# Minibinder variants against a CASTOR ACT domain-containing protein from Sutterellaceae

Target sequence: MTNALKIETFPYYFAIAKIRNPASINWKSPFVFVGKTDDELSLVALESEGPSDAYPVDRGYRMMRVAGTLDMSLTGILARISKVLADEEIPIFAVSTYNTDYILVKSHTFRNAIQALSRAGYLVSNEIS

Starting binder: SVKEEVRKELERLRKEALKEIRKLKDPKKREKRIRQANNSADFLIEELEKTPEEDVKRRSEAIGEEFFKELKEANEKLAQ

Every structure and every effect on binding described here comes from computation, not experiment.

## p.Gln36Leu and p.Asp42Trp

How does the starting binder, the first template, respond to these hydrophobic mutations in helix 2?

Prediction: The variant ranks far worse, and the template stays. Binder Gln36 hydrogen-bonds to target Glu88 and packs against Asn112, while binder Asp42 only grazes target Arg111. Leucine cannot form side-chain hydrogen bonds, a plausible cost, but the variant has no reliable pose and tryptophan may contribute too.

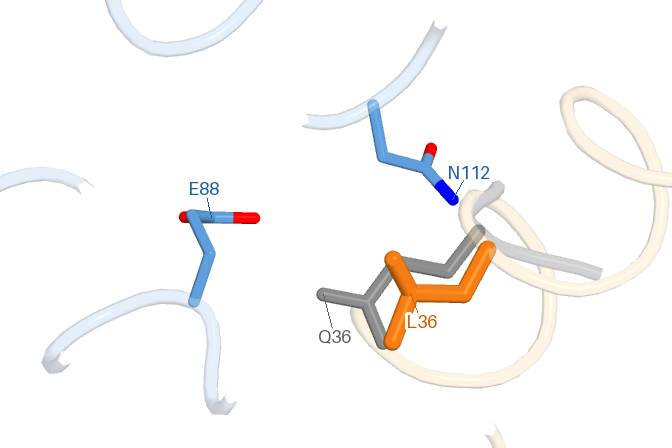
p.Gln36Leu overlaid on the template's pose near target Glu88 and Asn112, with the old side chain gray, the new one orange and target residues blue. The close-ups each come from a single predicted structure, whose polar contacts are dashed; only those that persist from model to model count as bonds in the text.

## p.Glu46Arg and p.Arg58Val

What follows from reversing a charge in helix 2 and removing one in helix 3?

Prediction: Predicted affinity decreases, so neither mutation is kept. Binder Glu46 forms a salt bridge with target Arg111, whereas arginine puts positive charge beside positive charge. Repulsion is the likely explanation, since binder position 58 has no lasting target contact either way.

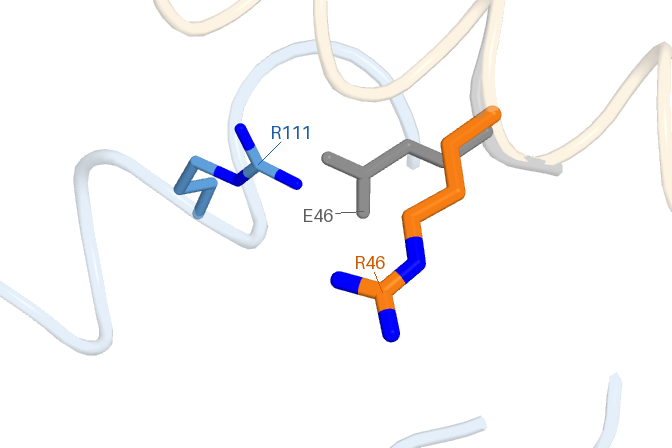
p.Glu46Arg beside target Arg111.

## p.Lys19Glu, p.Ile63Tyr and p.Ala74Gln

What do these mutations in helix 1, a loop and helix 4 do together?

Prediction: The modelled interface improves greatly, and this variant becomes the template. Binder Gln74 reaches target His108, which the shorter alanine does not. Binder Tyr63 loses isoleucine's faint contact with target Tyr13 and Ser107, and position 19 stays off the interface. Elsewhere, binder Leu44 gains packing against target Ser107, binder Glu61 pairs with target Arg59, and binder Lys32 switches from target Glu89 to Glu88. Extra packing may help, but no mutation can be credited alone.

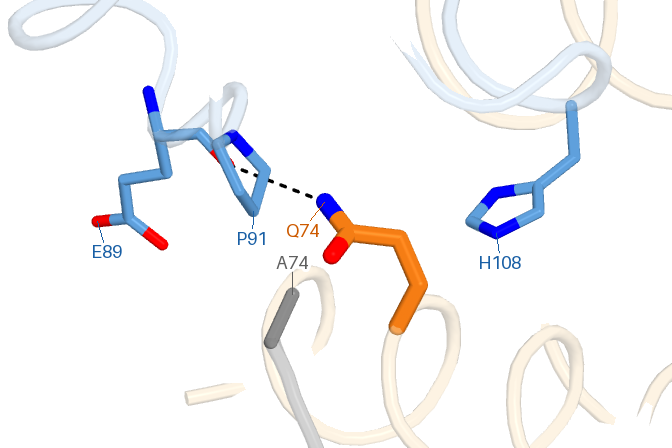
p.Ala74Gln with target Glu89, Pro91 and His108, the old binder overlaid on the new pose.

## p.Glu47Asp and p.Glu70Asn

What happens when glutamates in helices 2 and 4 are shortened?

Prediction: The modelled interaction gets weaker, and the template is retained. Binder Asp47 keeps the hydrogen bond to target Tyr13 but loses the salt bridge to Arg62, probably for lack of reach. Neutral binder Asn70 gives up the salt bridge to target Lys106, though it also removes a like charge near target Asp58.

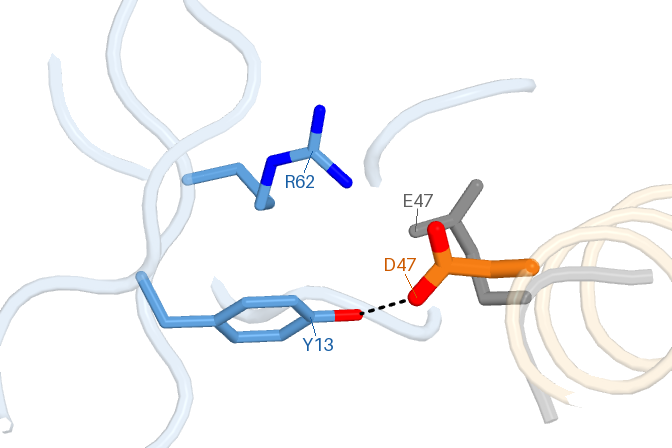
p.Glu47Asp with target Tyr13 and Arg62.

## p.Lys32Arg, p.Phe43Ile and p.Arg59Ala

How does the binder fare with these changes to helices 2 and 3?

Prediction: The combination is predicted to be severely damaging and is dropped. In the template, binder Phe43 packs against target Ser107, Phe110 and Arg111, while binder Arg59 rests on target Tyr13 and pairs with target Glu47. Smaller side chains probably leave gaps, whereas position 32 keeps the charge that suits target Glu88. The variant's placement is too uncertain to confirm this.

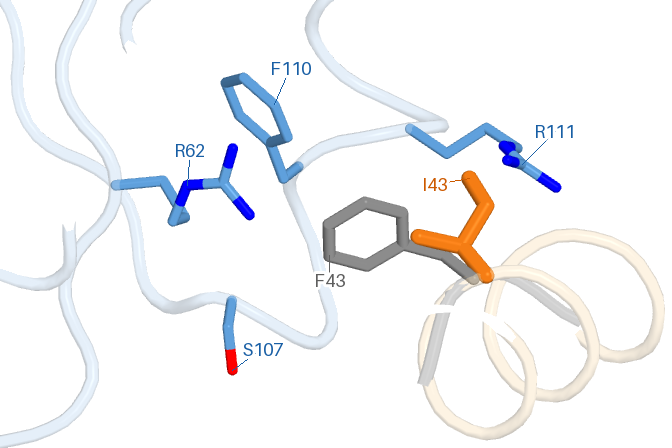
p.Phe43Ile overlaid on the template's pose, with target Arg62, Ser107, Phe110 and Arg111.

## p.Phe43Leu and p.Leu71Asn

What is the effect of leucine in helix 2 and asparagine in helix 4?

Prediction: Predicted affinity decreases sharply, leaving the template in place. No dependable pose emerges. Leucine lacks the flat ring that binder Phe43 lays against the target, and polar asparagine may replace binder Leu71 poorly against target His108.

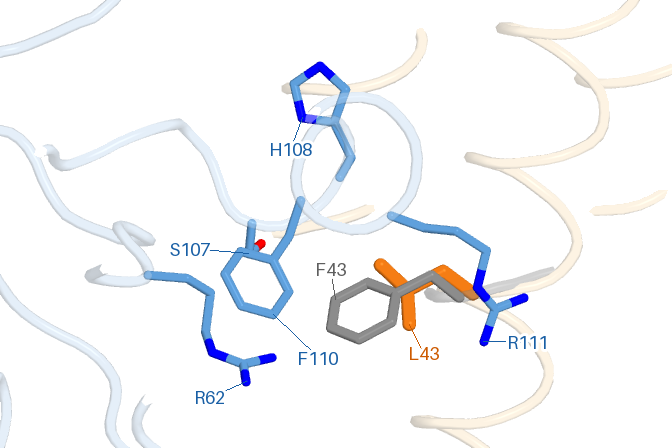
p.Phe43Leu with target Arg62, Ser107, His108, Phe110 and Arg111.

## p.Lys32Trp and p.Phe67Tyr

What comes of these aromatic substitutions in helices 2 and 4?

Prediction: The variant ranks much worse and is set aside. Tryptophan cannot reproduce the salt bridge from binder Lys32 to target Glu88. Binder Phe67 only brushes target Ser107, so an added hydroxyl might instead disturb the binder's own packing. Without a trustworthy pose, both explanations are tentative.

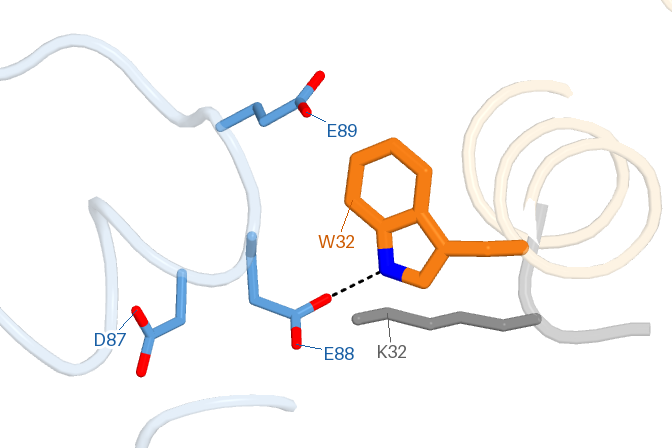
p.Lys32Trp with target Asp87, Glu88 and Glu89.

## p.Lys32Arg, p.Gln36Met and p.Leu44Phe

How do these mutations along helix 2 affect the interface?

Prediction: The modelled interface deteriorates greatly, and the template stands. Binder Arg32 pairs with target Glu89 instead of Glu88. Binder Met36 still packs against target Asn112 but loses the hydrogen bond to Glu88, while binder Phe44 contacts target Ser107 and His108 as leucine does. Binder Ser40 and Glu47 also lose polar contacts, suggesting that packing does not compensate for a disrupted polar network.

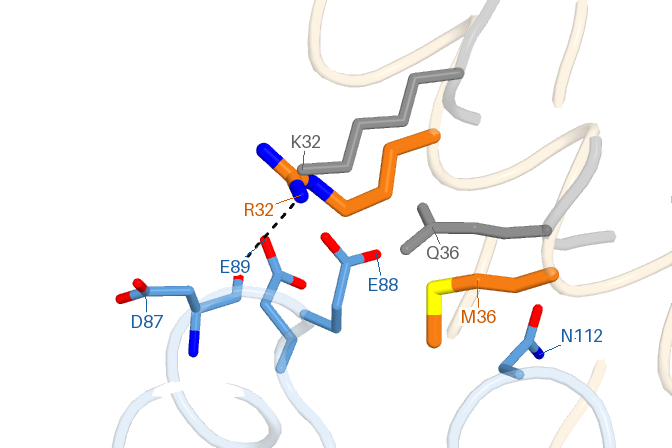
p.Gln36Met and p.Lys32Arg with target Asp87, Glu88, Glu89 and Asn112.

## p.Gln36Phe and p.Glu61Thr

What results from a ring in helix 2 and a threonine in helix 3?

Prediction: The modelled interaction gets much weaker, so the template is unchanged. Binder Phe36 adds packing against target Ile90 and Thr109 but cannot hydrogen-bond to Glu88. Binder Thr61 loses the salt bridge to target Arg59, and binder Leu44 and Leu71 lose some packing. These losses apparently outweigh the ring's new contacts.

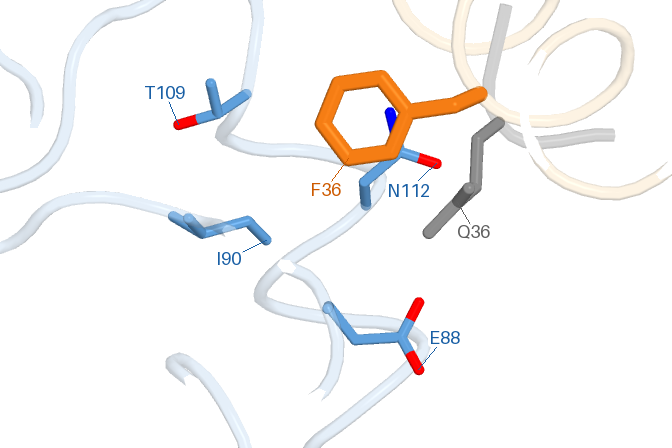
p.Gln36Phe with target Glu88, Ile90, Thr109 and Asn112.

## p.Phe43Leu and p.Phe67Ala

What happens when both phenylalanines become aliphatic?

Prediction: The pair is predicted to be highly damaging and is discarded. The binder cannot be placed reliably. Losing its Phe43 ring from target Ser107, Phe110 and Arg111 is again a plausible cause, although alanine at 67, a position with little target contact, could also leave a cavity within the binder.

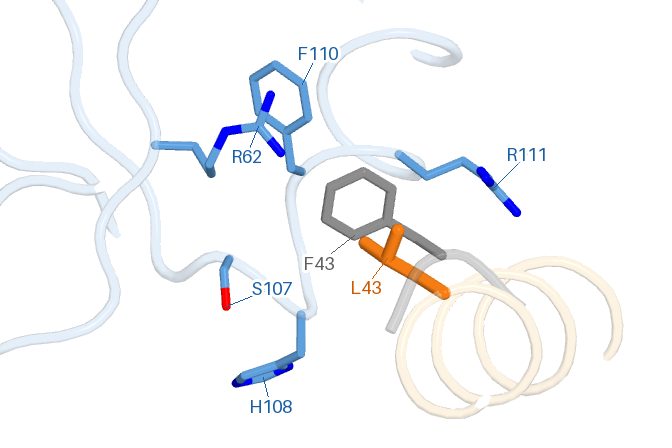
p.Phe43Leu amid target Arg62, Ser107, His108, Phe110 and Arg111.

## p.Glu70Ala and p.Leu71Glu

What does moving a negative charge one place along helix 4 do?

Prediction: Predicted affinity decreases, and the template remains. Binder Ala70 loses the salt bridge to target Lys106 and only skims His108. Binder Glu71 makes no lasting contact, where leucine packs against target His108. The charge seems useful only where it can reach a partner.

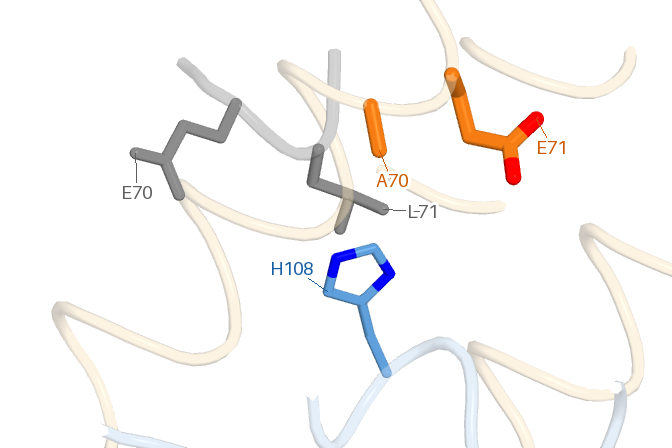
p.Glu70Ala and p.Leu71Glu with target His108, the old binder overlaid on the new pose.

## p.Ala17Gly and p.Asn75Tyr

How do glycine in helix 1 and tyrosine in helix 4 affect the ranking?

Prediction: The variant ranks better and becomes the template. Neither position holds a steady target contact before or after. Binder Ser40 gains a hydrogen bond to target Asn112, while binder Arg33 loses its salt bridge to target Glu89 and binder Glu47 its hydrogen bond to target Tyr13. These shifts do not clearly explain the gain.

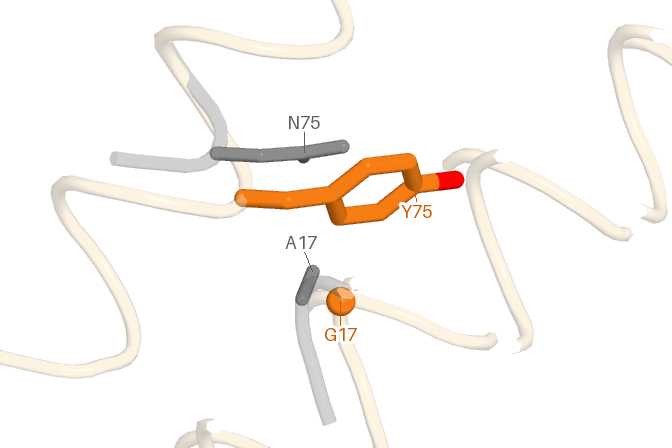
p.Ala17Gly and p.Asn75Tyr, with no target residue near enough to draw.

## p.Glu19Lys, p.Asn39Asp and p.Gln74Ala

What follows from restoring two starting residues and adding an acid to helix 2?

Prediction: The modelled interface deteriorates, so the template is kept. Binder Asp39 still packs against target Arg111 but loses asparagine's hydrogen bonds to Asn112 and Gln115, perhaps because it lacks the amide donor. Binder Ala74 largely loses contact with target His108, and position 19 remains off the interface. Either loss could matter.

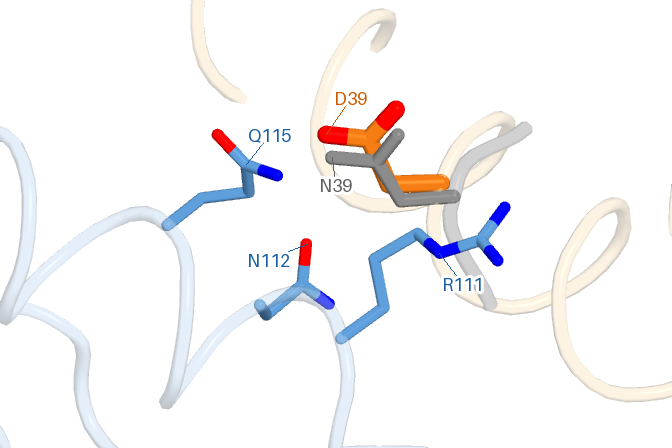
p.Asn39Asp with target Arg111, Asn112 and Gln115.

## p.Glu47Asn and p.Glu61Lys

What if one glutamate turns neutral and another positive?

Prediction: Predicted affinity decreases steeply, and neither mutation is retained. Binder Asn47 hydrogen-bonds to target Tyr13 but forfeits the salt bridge to Arg62. Binder Lys61 still packs against target Arg59, now with like charge in place of a salt bridge. Both target arginines appear to favor acidic partners.

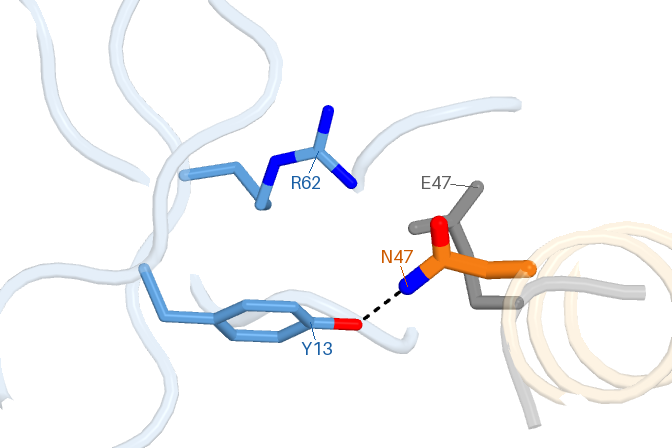
p.Glu47Asn with target Tyr13 and Arg62.

## p.Asp42Trp, p.Glu47Asp and p.Glu70Phe

How does the binder respond to two new rings and a shorter acid?

Prediction: The variant ranks far worse and is not carried forward. Its pose is unresolved. The mutations probably cost the salt bridges from binder Glu47 to target Arg62 and from binder Glu70 to target Lys106. Bulk at binder position 42, near target Arg111, may add to this.

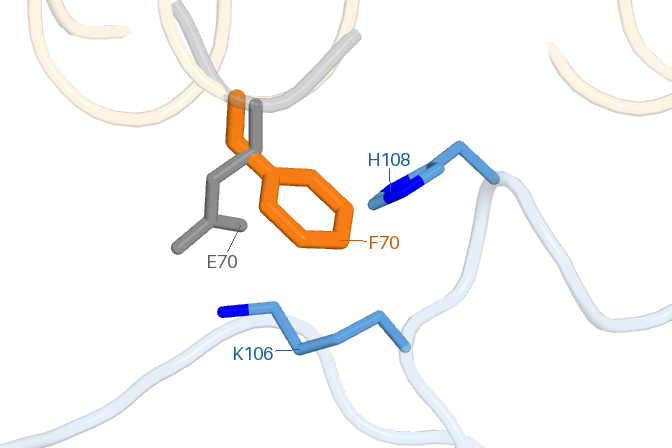
p.Glu70Phe overlaid on the template's pose, with target Lys106 and His108.

## p.Asn39Tyr and p.Phe43Asp

What happens when helix 2 gains a ring at 39 and an acid at 43?

Prediction: The modelled interaction gets far weaker, and the template stays. Binder Asp43 gains a salt bridge to target Arg111 but leaves Ser107 and Phe110. Binder Tyr39 packs against target Asn112 and Gln115 without asparagine's hydrogen bonds. The new charge pair seems insufficient to offset these losses.

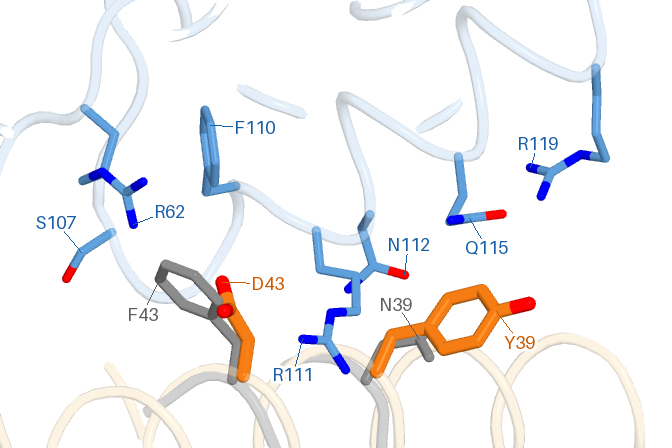
p.Asn39Tyr and p.Phe43Asp with target Arg62, Ser107, Phe110, Arg111, Asn112, Gln115 and Arg119.

## p.Asn39Trp, p.Phe43Tyr and p.Glu61Tyr

What do these aromatic mutations in helices 2 and 3 bring?

Prediction: The modelled interface deteriorates markedly, leaving the template unchanged. Binder Trp39 extends to target Arg119 but loses asparagine's hydrogen bonds. Binder Tyr43 hydrogen-bonds to target Arg62 and leaves Ser107, while binder Glu47 loses its salt bridge to that arginine. Binder Tyr61 packs against target Arg59 and Gly60 without a salt bridge. Broader packing again seems a poor substitute for matched polar partners.

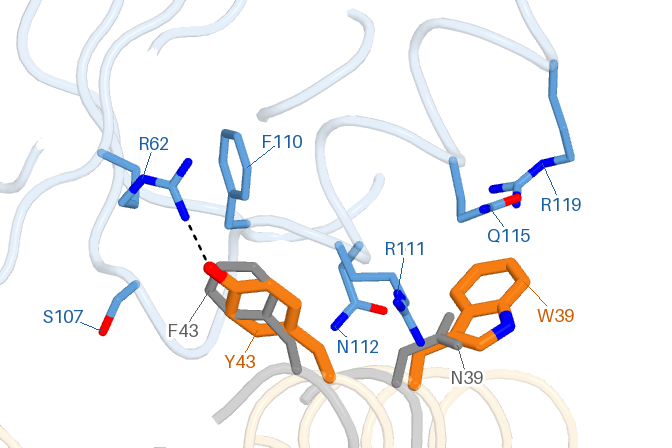
p.Phe43Tyr and p.Asn39Trp with target Arg62, Ser107, Phe110, Arg111, Asn112, Gln115 and Arg119.

## p.Gln36Asn, p.Phe43Asp and p.Arg59Gly

What is the effect of smaller residues at all three positions?

Prediction: The set is predicted to be severely damaging and is dropped, with no credible pose. Binder Asn36 may fall short of target Glu88, and aspartate removes the ring at 43. Glycine at binder position 59 has no side chain for target Tyr13 or Glu47. Their separate costs are unknown.

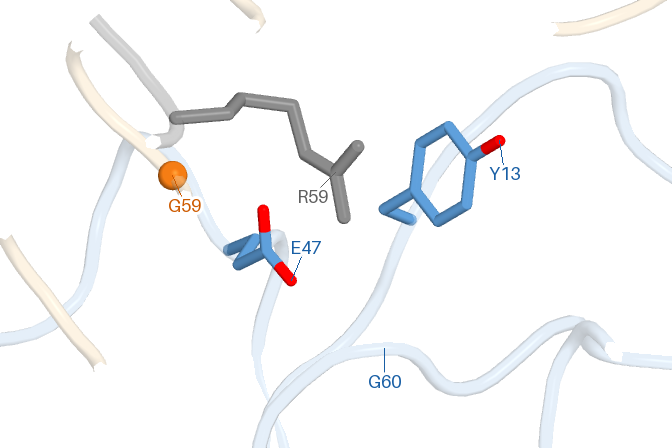
p.Arg59Gly overlaid on the template's pose, with target Tyr13, Glu47 and Gly60.

## What the target favors

The best design carries p.Ala17Gly, p.Lys19Glu, p.Ile63Tyr, p.Ala74Gln and p.Asn75Tyr. It ranks far better than the start, and its predicted interface is confident.

Final binder: SVKEEVRKELERLRKEGLEEIRKLKDPKKREKRIRQANNSADFLIEELEKTPEEDVKRRSEAYGEEFFKELKEQYEKLAQ

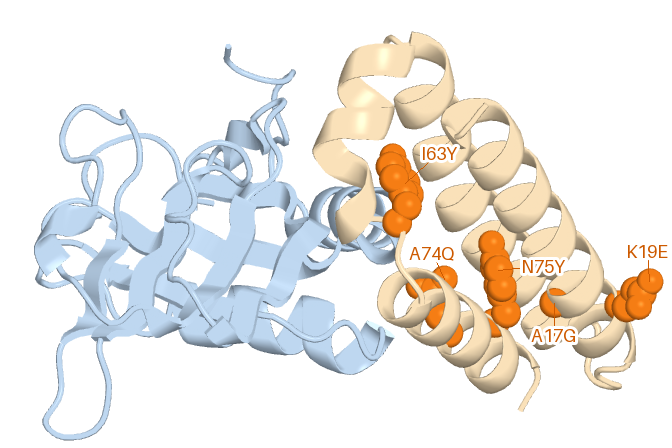
The final complex, with the target pale blue, the binder pale orange and side chains that differ from the start as orange spheres.

Because mutations always come in groups, individual preferences are inferences. The predictions favor keeping binder helix 2 intact, with Phe43 against target Ser107, Phe110 and Arg111. They favor amides at binder Gln36, for target Glu88 and Asn112, and at Asn39, for target Asn112 and Gln115. Binder Ser40 hydrogen-bonds to the backbone of target His108, around which binder Leu44, Leu71 and Gln74 pack.

They also favor long, complementary charged side chains: binder Glu46, Glu47, Glu61 and Glu70 facing target Arg111, Arg62, Arg59 and Lys106 respectively, and binder Lys32 and Arg59 facing target Glu88 and Glu47.

The predictions argue against replacing binder Phe43, shortening or reversing these charged partners, and trading the amides' hydrogen bonds for hydrophobic bulk.